A phenylalanine on one of the target's helices lay in the middle of the site, ringed by side chains from the framework and all three CDRs of a 116-residue nanobody. The target was a PEP-utilising enzyme mobile domain-containing protein from Actinomycetes, or possibly one domain of it. All structures and binding outcomes here were computed, and none was measured.

Target sequence: MNQSNDALPRAGAPDHRVRVLLSPDFDAVEPDEILVAPTTDPSWSSVMFISAALVVDIGSALSHAAVLARELGLPCVVNTRSGTRDLRTGDLVRVDGDAGTVTVLQRA

Starting nanobody, numbered sequentially along the chain: EVQLVESGGGLVQPGRSLTLSCAASGFTVSDAVMGWYRQAPGKQRELVAAIGRRGTLYADSVKGRFTISRDNAKNSIYLQMNSLRPEDTALYYCAAKRLSGPKVYWGQGTQVTVSS

Predicted complex (target, then binder):
């Protein structure tokens, strides 16, 4: 995870709270959270649709997570290895899918 | 103000077809990821189909039978439902996620009942 004192001005996308999930439990999520998961498959589609962004431990540009996120217009960072361990539900973060970064702005 | 208005639900026999419509206002459907969800009594709400800039997504249970489409001139999306089965019975919702922000907007739903 990255945290930078030289962060860009507040222009752009809103910052969001993290939701760490180990299984695709639609009832456990709120809209507009950052979904942090170990990996995804088609059963995660309902959760991903309402998410603000996706962060997965395992994946590549061709993985289910990346392909599905592109179809849904969802910013996505893959292959963090340890995102589900390093991020906590309630953390305020900024996800940049183009840069491949997750910046923790405030710990829960 | 963002609004989504579903229509086209009804009672049909198994094997028949229906077309659902969702008219959007307050945003342009081409600037959003649009989707159809459904919820049957006693079940969780599930994504049926979605359409965005790069393509479409379908639940495995409806693949080959349902088709989502978008008409930018009418600012609407549609769900063509063919070969309907009793298990497709549900309240169907239109949903939108604008590319400019993360908020999900929901319609009020339209009932589809498939019964002999």
């Amino acid at each position: 995870m990255n945290q930078s004192n030289d962060a860009l001005p507040r222009a752009g996308a809103p910052d969001h709270r993290v939701r760490v999930l180990l299984s695709p439990d639609f009832d456990a999520v709120e809209p507009d959270e950052i979904l942090v998961a170990p990996t995804t498959d088609p059963s995660w589609s309902s959760v991903m649709f309402i998410s603000a962004a996706l962060v997965v431990d395992i994946g590549s540009a061709l993985s289910h997570a990346a392909v599905l996120a592109r179809e849904l217009g969802l910013p996505c960072v893959v292959n963090t290895r340890s995102g589900t361990r390093d991020l906590r539900t309630g953390d305020l973060v900024r996800v940049d899918g183009d840069a491949g970064t997750v910046t923790v702005l405030q710990r829960a | 103000e963002v609004q989504l208005v579903e229509s086209g639900g009804g009672l049909v026999q198994p094997g028949r077809s229906l077309t659902l419509s969702c008219a959007a206002s307050g945003f342009t459907v081409s600037d959003a990821v649009m989707g159809w969800y459904r919820q049957a009594p006693g079940k969780q709400r599930e994504l049926v189909a979605a359409i965005g800039r790069r393509g479409t997504l379908y639940a495995d249970s409806v693949k080959g039978r349902f088709t989502i489409s978008r008409d930018n001139a009418k600012n609407s999306i549609y769900l063509q439902m063919n070969s309907l089965r009793p298990e497709d019975t549900a309240l169907y919702y239109c949903a939108a996620k604008r590319l400019s922000g993360p908020k999900v907007y929901w319609g009020q739903g339209t009932q589809v009942t498939v019964s002999s």

That phenylalanine, Phe49, met the binder's Val33, Tyr37, Leu47, Ala50 and Ala95. Around it, the framework covered target Phe26 and Ser46, CDR2 reached Leu68 and Glu71, and CDR3 ran along Ile50, Ser51 and Ala52.

The binder bearing R53I was predicted to stick better than the start, and it became the working design. In CDR2, Arg53 had made no consistent contact, and isoleucine only grazed target Glu71. Elsewhere, binder Trp106 gained packing against target Phe26, while binder Lys103 lost its backbone hydrogen bond to target Asp32. The contacts at position 53 hardly explained the gain.

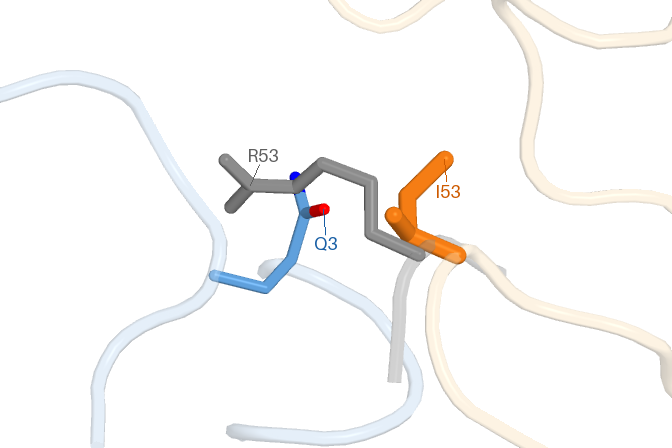
R53I near target Gln3, with the old side chain gray, the new one orange and the target residue blue. The close-ups each come from a single predicted structure, whose polar contacts are dashed; only those that persist from model to model count as bonds in the text.

With G35N in place, the binder appeared in the model to underperform the working design. Gly35 in CDR1 had just reached target Phe49, whereas asparagine brushed target Phe26 in a different pose. The original pose probably left little room for a side chain.

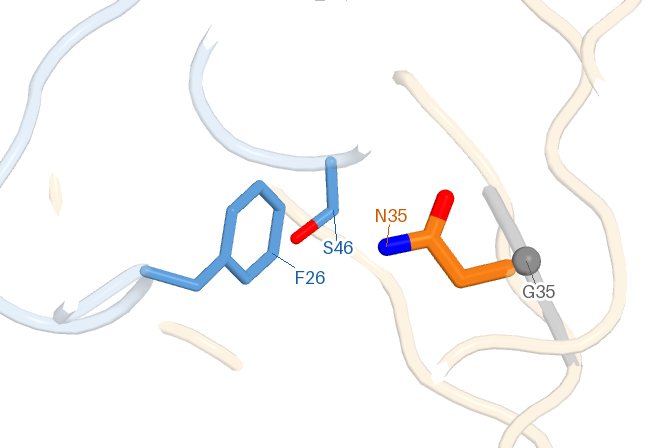
G35N with target Phe26 and Ser46, the old binder laid onto the new pose.

Judged against the working design, the K97I mutant's predicted hold was far looser. Lys97 in CDR3 had hydrogen-bonded to the backbone of target Phe49 and Ser51. An isoleucine side chain cannot donate such bonds, which may be why no reliable pose emerged.

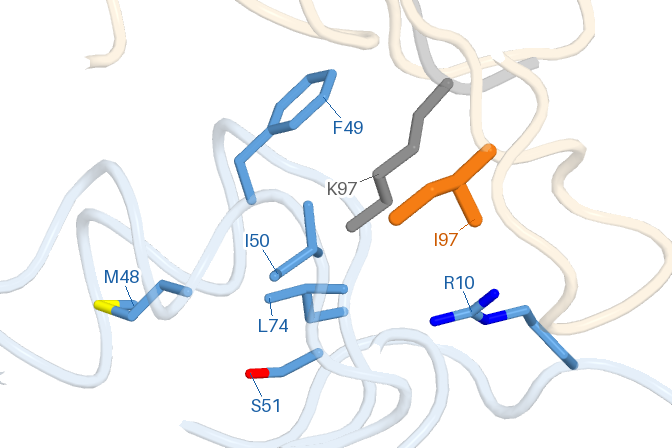
K97I with target Arg10, Met48, Phe49, Ile50, Ser51 and Leu74.

The binder bearing L99F was predicted to stick about as well as the working design. Neither residue at this CDR3 position kept in contact with the target, so the ring apparently had nothing to rest against.

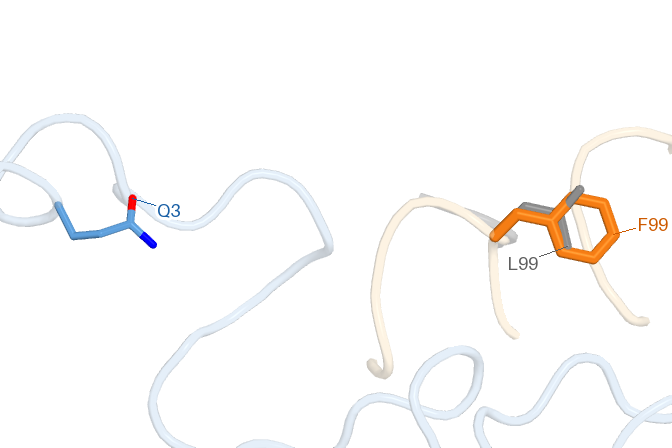
L99F with target Gln3.

With G52R in place, the binder was computed to fall far short of the working design. Gly52 in CDR2 had lightly touched target Glu71. Although arginine might have paired with that acid, the mutant could not be placed with confidence, suggesting that a long, charged side chain fitted poorly.

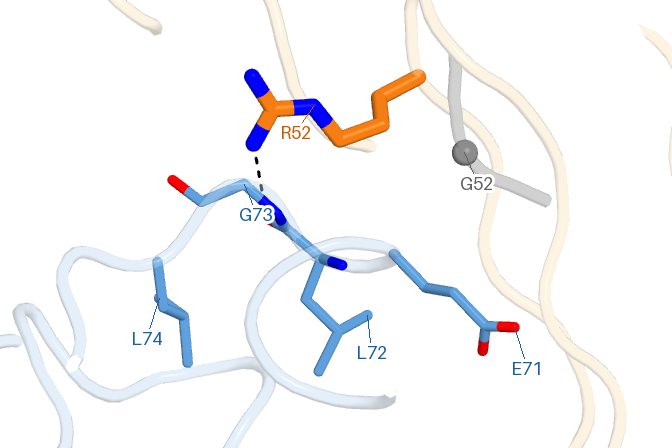
G52R with target Glu71, Leu72, Gly73 and Leu74.

Against the working design, the P102L mutant's modelled hold was neither firmer nor looser. Leucine in CDR3 rested on target His16 and Ala52 just as proline had, finding no new partner.

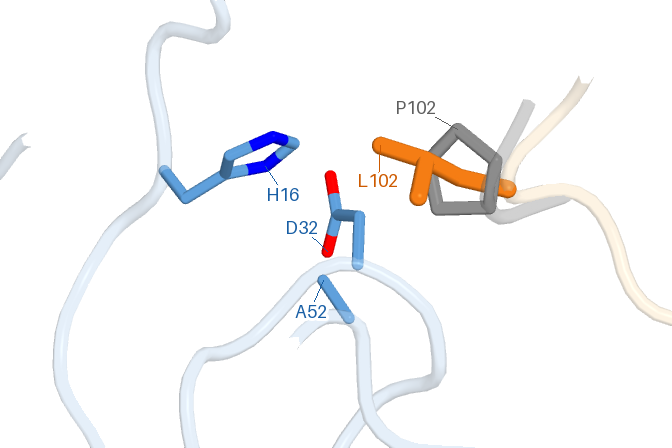
P102L with target His16, Asp32 and Ala52.

The binder bearing A95F was predicted to stick far worse than the working design. Ala95, at the base of CDR3, had sat directly against target Phe49, and the mutant had no dependable pose. The added ring likely competed for the space that the target's ring needed.

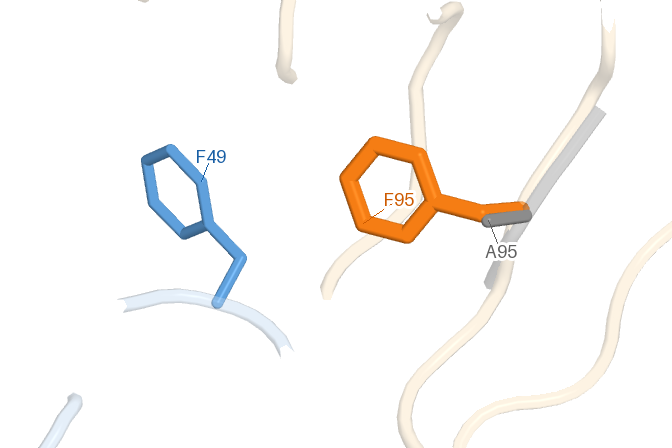
A95F with target Phe49.

With I53N in place, the binder appeared to match the working design in predicted binding. Asparagine gave up isoleucine's faint contact with target Glu71 at no evident cost, so this CDR2 position did not seem to need a hydrophobic residue.

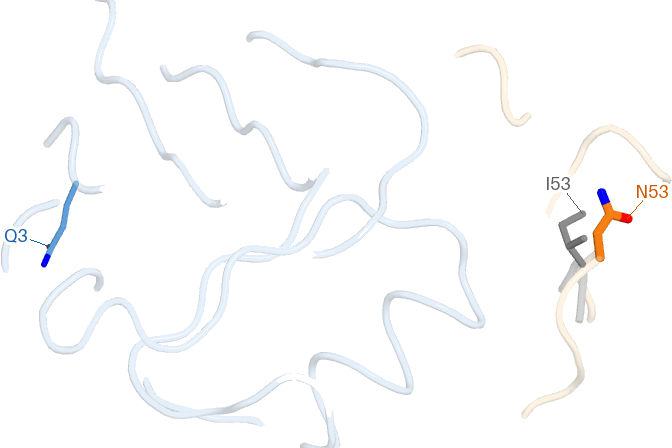
I53N with target Gln3.

Compared with the working design, the A50V mutant's computed hold was about the same. Valine kept this CDR2 position against target Phe49. Binder Ile53 gained packing and backbone hydrogen bonds with target Glu71, but binder Leu47 came off Phe49. The effects may have cancelled, and the change was not kept.

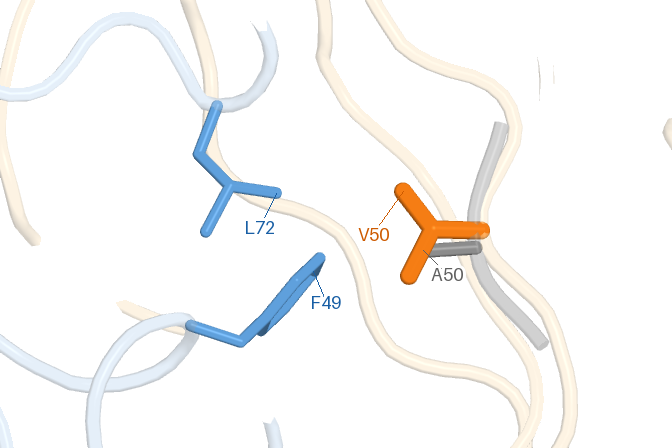
A50V with target Phe49 and Leu72.

The binder bearing G35R was expected to stick far less well than the working design. Where glycine had skimmed target Phe49, arginine left no trustworthy pose. Together with the asparagine result, this suggested crowding that worsened with size, perhaps compounded by burying a charge.

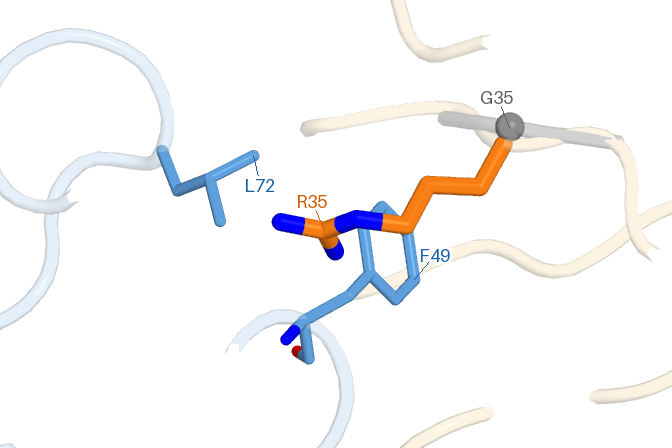
G35R laid onto the earlier design's pose, with target Phe49 and Leu72.

With I53L in place, the binder was predicted to keep level with the working design. Leucine lacked even isoleucine's light touch on target Glu71. Since isoleucine, asparagine and leucine served alike, the earlier gain probably came from removing arginine.

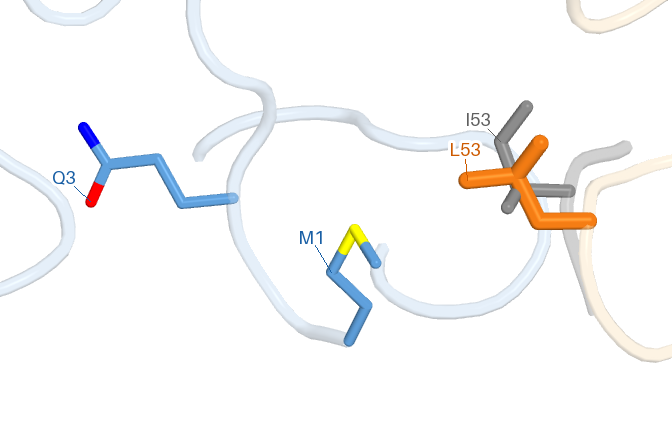
I53L with target Met1 and Gln3.

Judged against the working design, the T56I mutant's modelled grip was essentially unchanged. Both residues at this CDR2 position only grazed target Glu71, so the threonine hydroxyl seemed to contribute little.

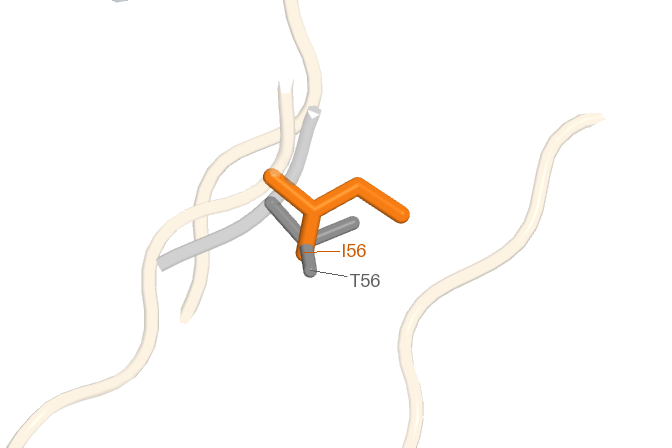
T56I, with no target residue close enough to be drawn.

The binder bearing V104M was predicted to stick worse than the working design. Val104 in CDR3 had lain against target Pro31 and Ile50. Methionine kept both and reached target Phe49, but binder Ala95 lost its packing on that ring. The longer side chain may have disturbed an already close fit.

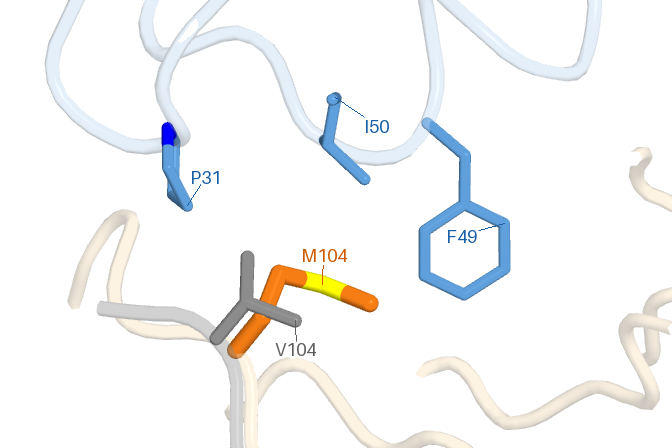
V104M with target Pro31, Phe49 and Ile50.

With L99T in place, the binder appeared in the model to equal the working design. Threonine, like leucine and phenylalanine, found no lasting partner, consistent with a CDR3 position outside the interface.

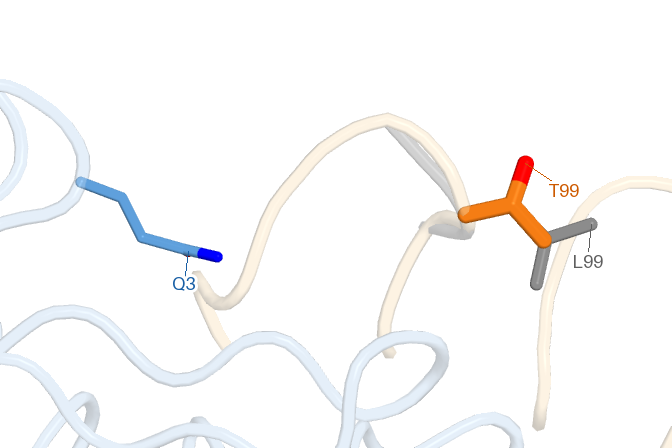
L99T with target Gln3.

Set against the working design, the G52H mutant's predicted hold was looser. Histidine extended glycine's marginal contact with target Glu71 to Arg70 and Gly73 but settled against none of them. Its rigid, polar ring apparently added bulk without useful packing.

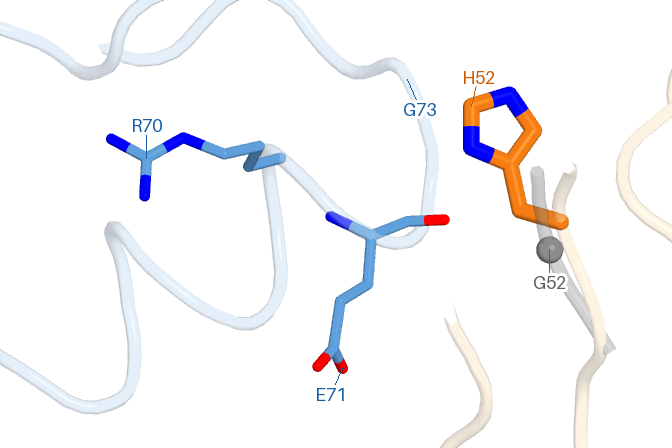
G52H with target Arg70, Glu71 and Gly73.

The binder bearing G52L was predicted to stick far better than the working design, and the change was carried forward with R53I. Leucine packed against target Glu71 and Leu72, where glycine had scarcely reached the former. Binder Ile53 gained packing and a backbone-to-backbone hydrogen bond with Glu71, and the backbone of binder Arg54 also bonded to it. Unlike arginine or histidine, a branched nonpolar side chain seemed to fill the gap and seat CDR2 against the helix.

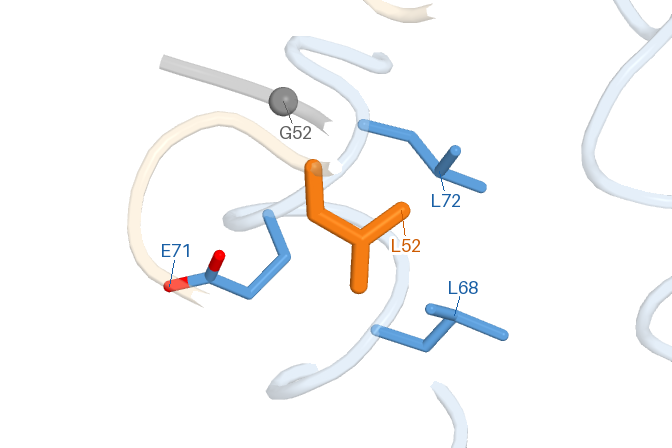
G52L with target Leu68, Glu71 and Leu72.

With P102Q in place, the binder was computed to match the new working design. Glutamine stayed against target Ala52 and replaced proline's packing on target His16 with a hydrogen bond. The trade was apparently even, and proline was retained.

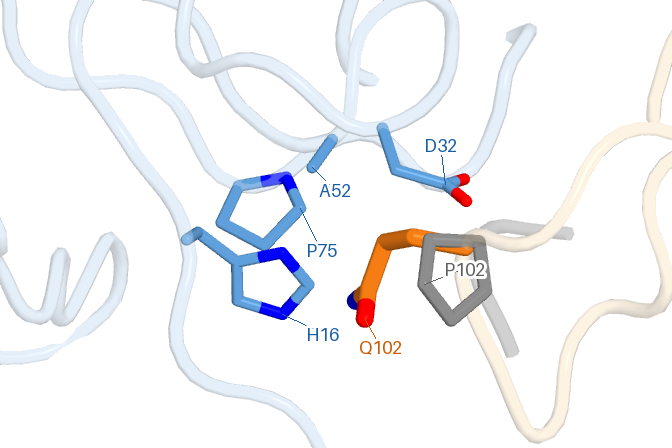
P102Q with target His16, Asp32, Ala52 and Pro75.

Judged against the working design, the L52P mutant's predicted hold was far looser. Proline still leaned on target Glu71 but lost Leu72, and the contacts that binder Ile53 and Arg54 had gained with Glu71 disappeared. Its short ring and constrained backbone probably unseated the loop.

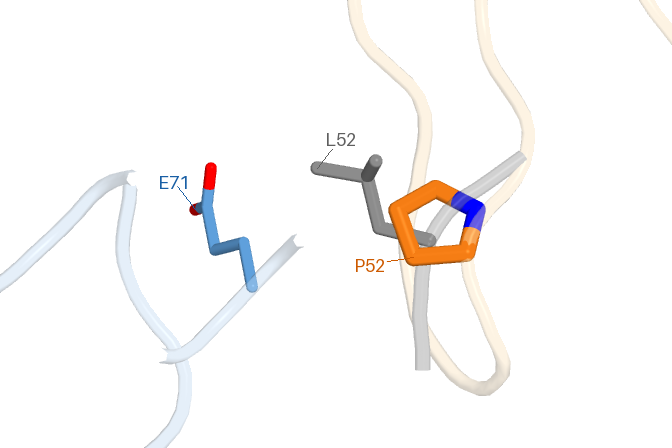
L52P with target Glu71, the old binder laid onto the new pose.

The best design overall was R53I/G52L, which had a confidently modelled interface and was predicted to bind far better than the start.

Final sequence: EVQLVESGGGLVQPGRSLTLSCAASGFTVSDAVMGWYRQAPGKQRELVAAILIRGTLYADSVKGRFTISRDNAKNSIYLQMNSLRPEDTALYYCAAKRLSGPKVYWGQGTQVTVSS

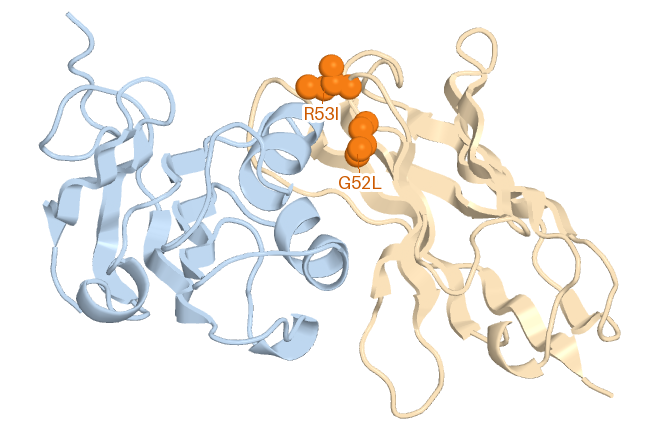
The final complex, with the target pale blue, the binder pale orange and the side chains changed by R53I/G52L as orange spheres.

The predictions favored a binder that enclosed target Phe49 without crowding it. Binder Val33, Tyr37, Leu47 and Ala50 lined that pocket, with valine tolerated at 50, while Gly35 and Ala95 were best left small. At its rim, they favored Lys97 as a hydrogen-bond donor to the target backbone and compact Val104 against target Ile50. The framework contacts were never varied: binder Tyr37, Gln44, Arg45 and Trp106 surrounded target Phe26, and Gln44 hydrogen-bonded to target Asp25 and Asp27.

Against target Glu71 and Leu72, the predictions favored leucine at binder position 52. In that design, the backbone of binder residues 53 to 55 hydrogen-bonded to Glu71, and Arg54 formed a salt bridge with it. Binder positions 56, 99 and 102 accepted the changes tried but gained nothing. The choices to avoid in the binder were asparagine or arginine at 35, arginine, histidine or proline at 52, arginine at 53, phenylalanine at 95, isoleucine at 97 and methionine at 104.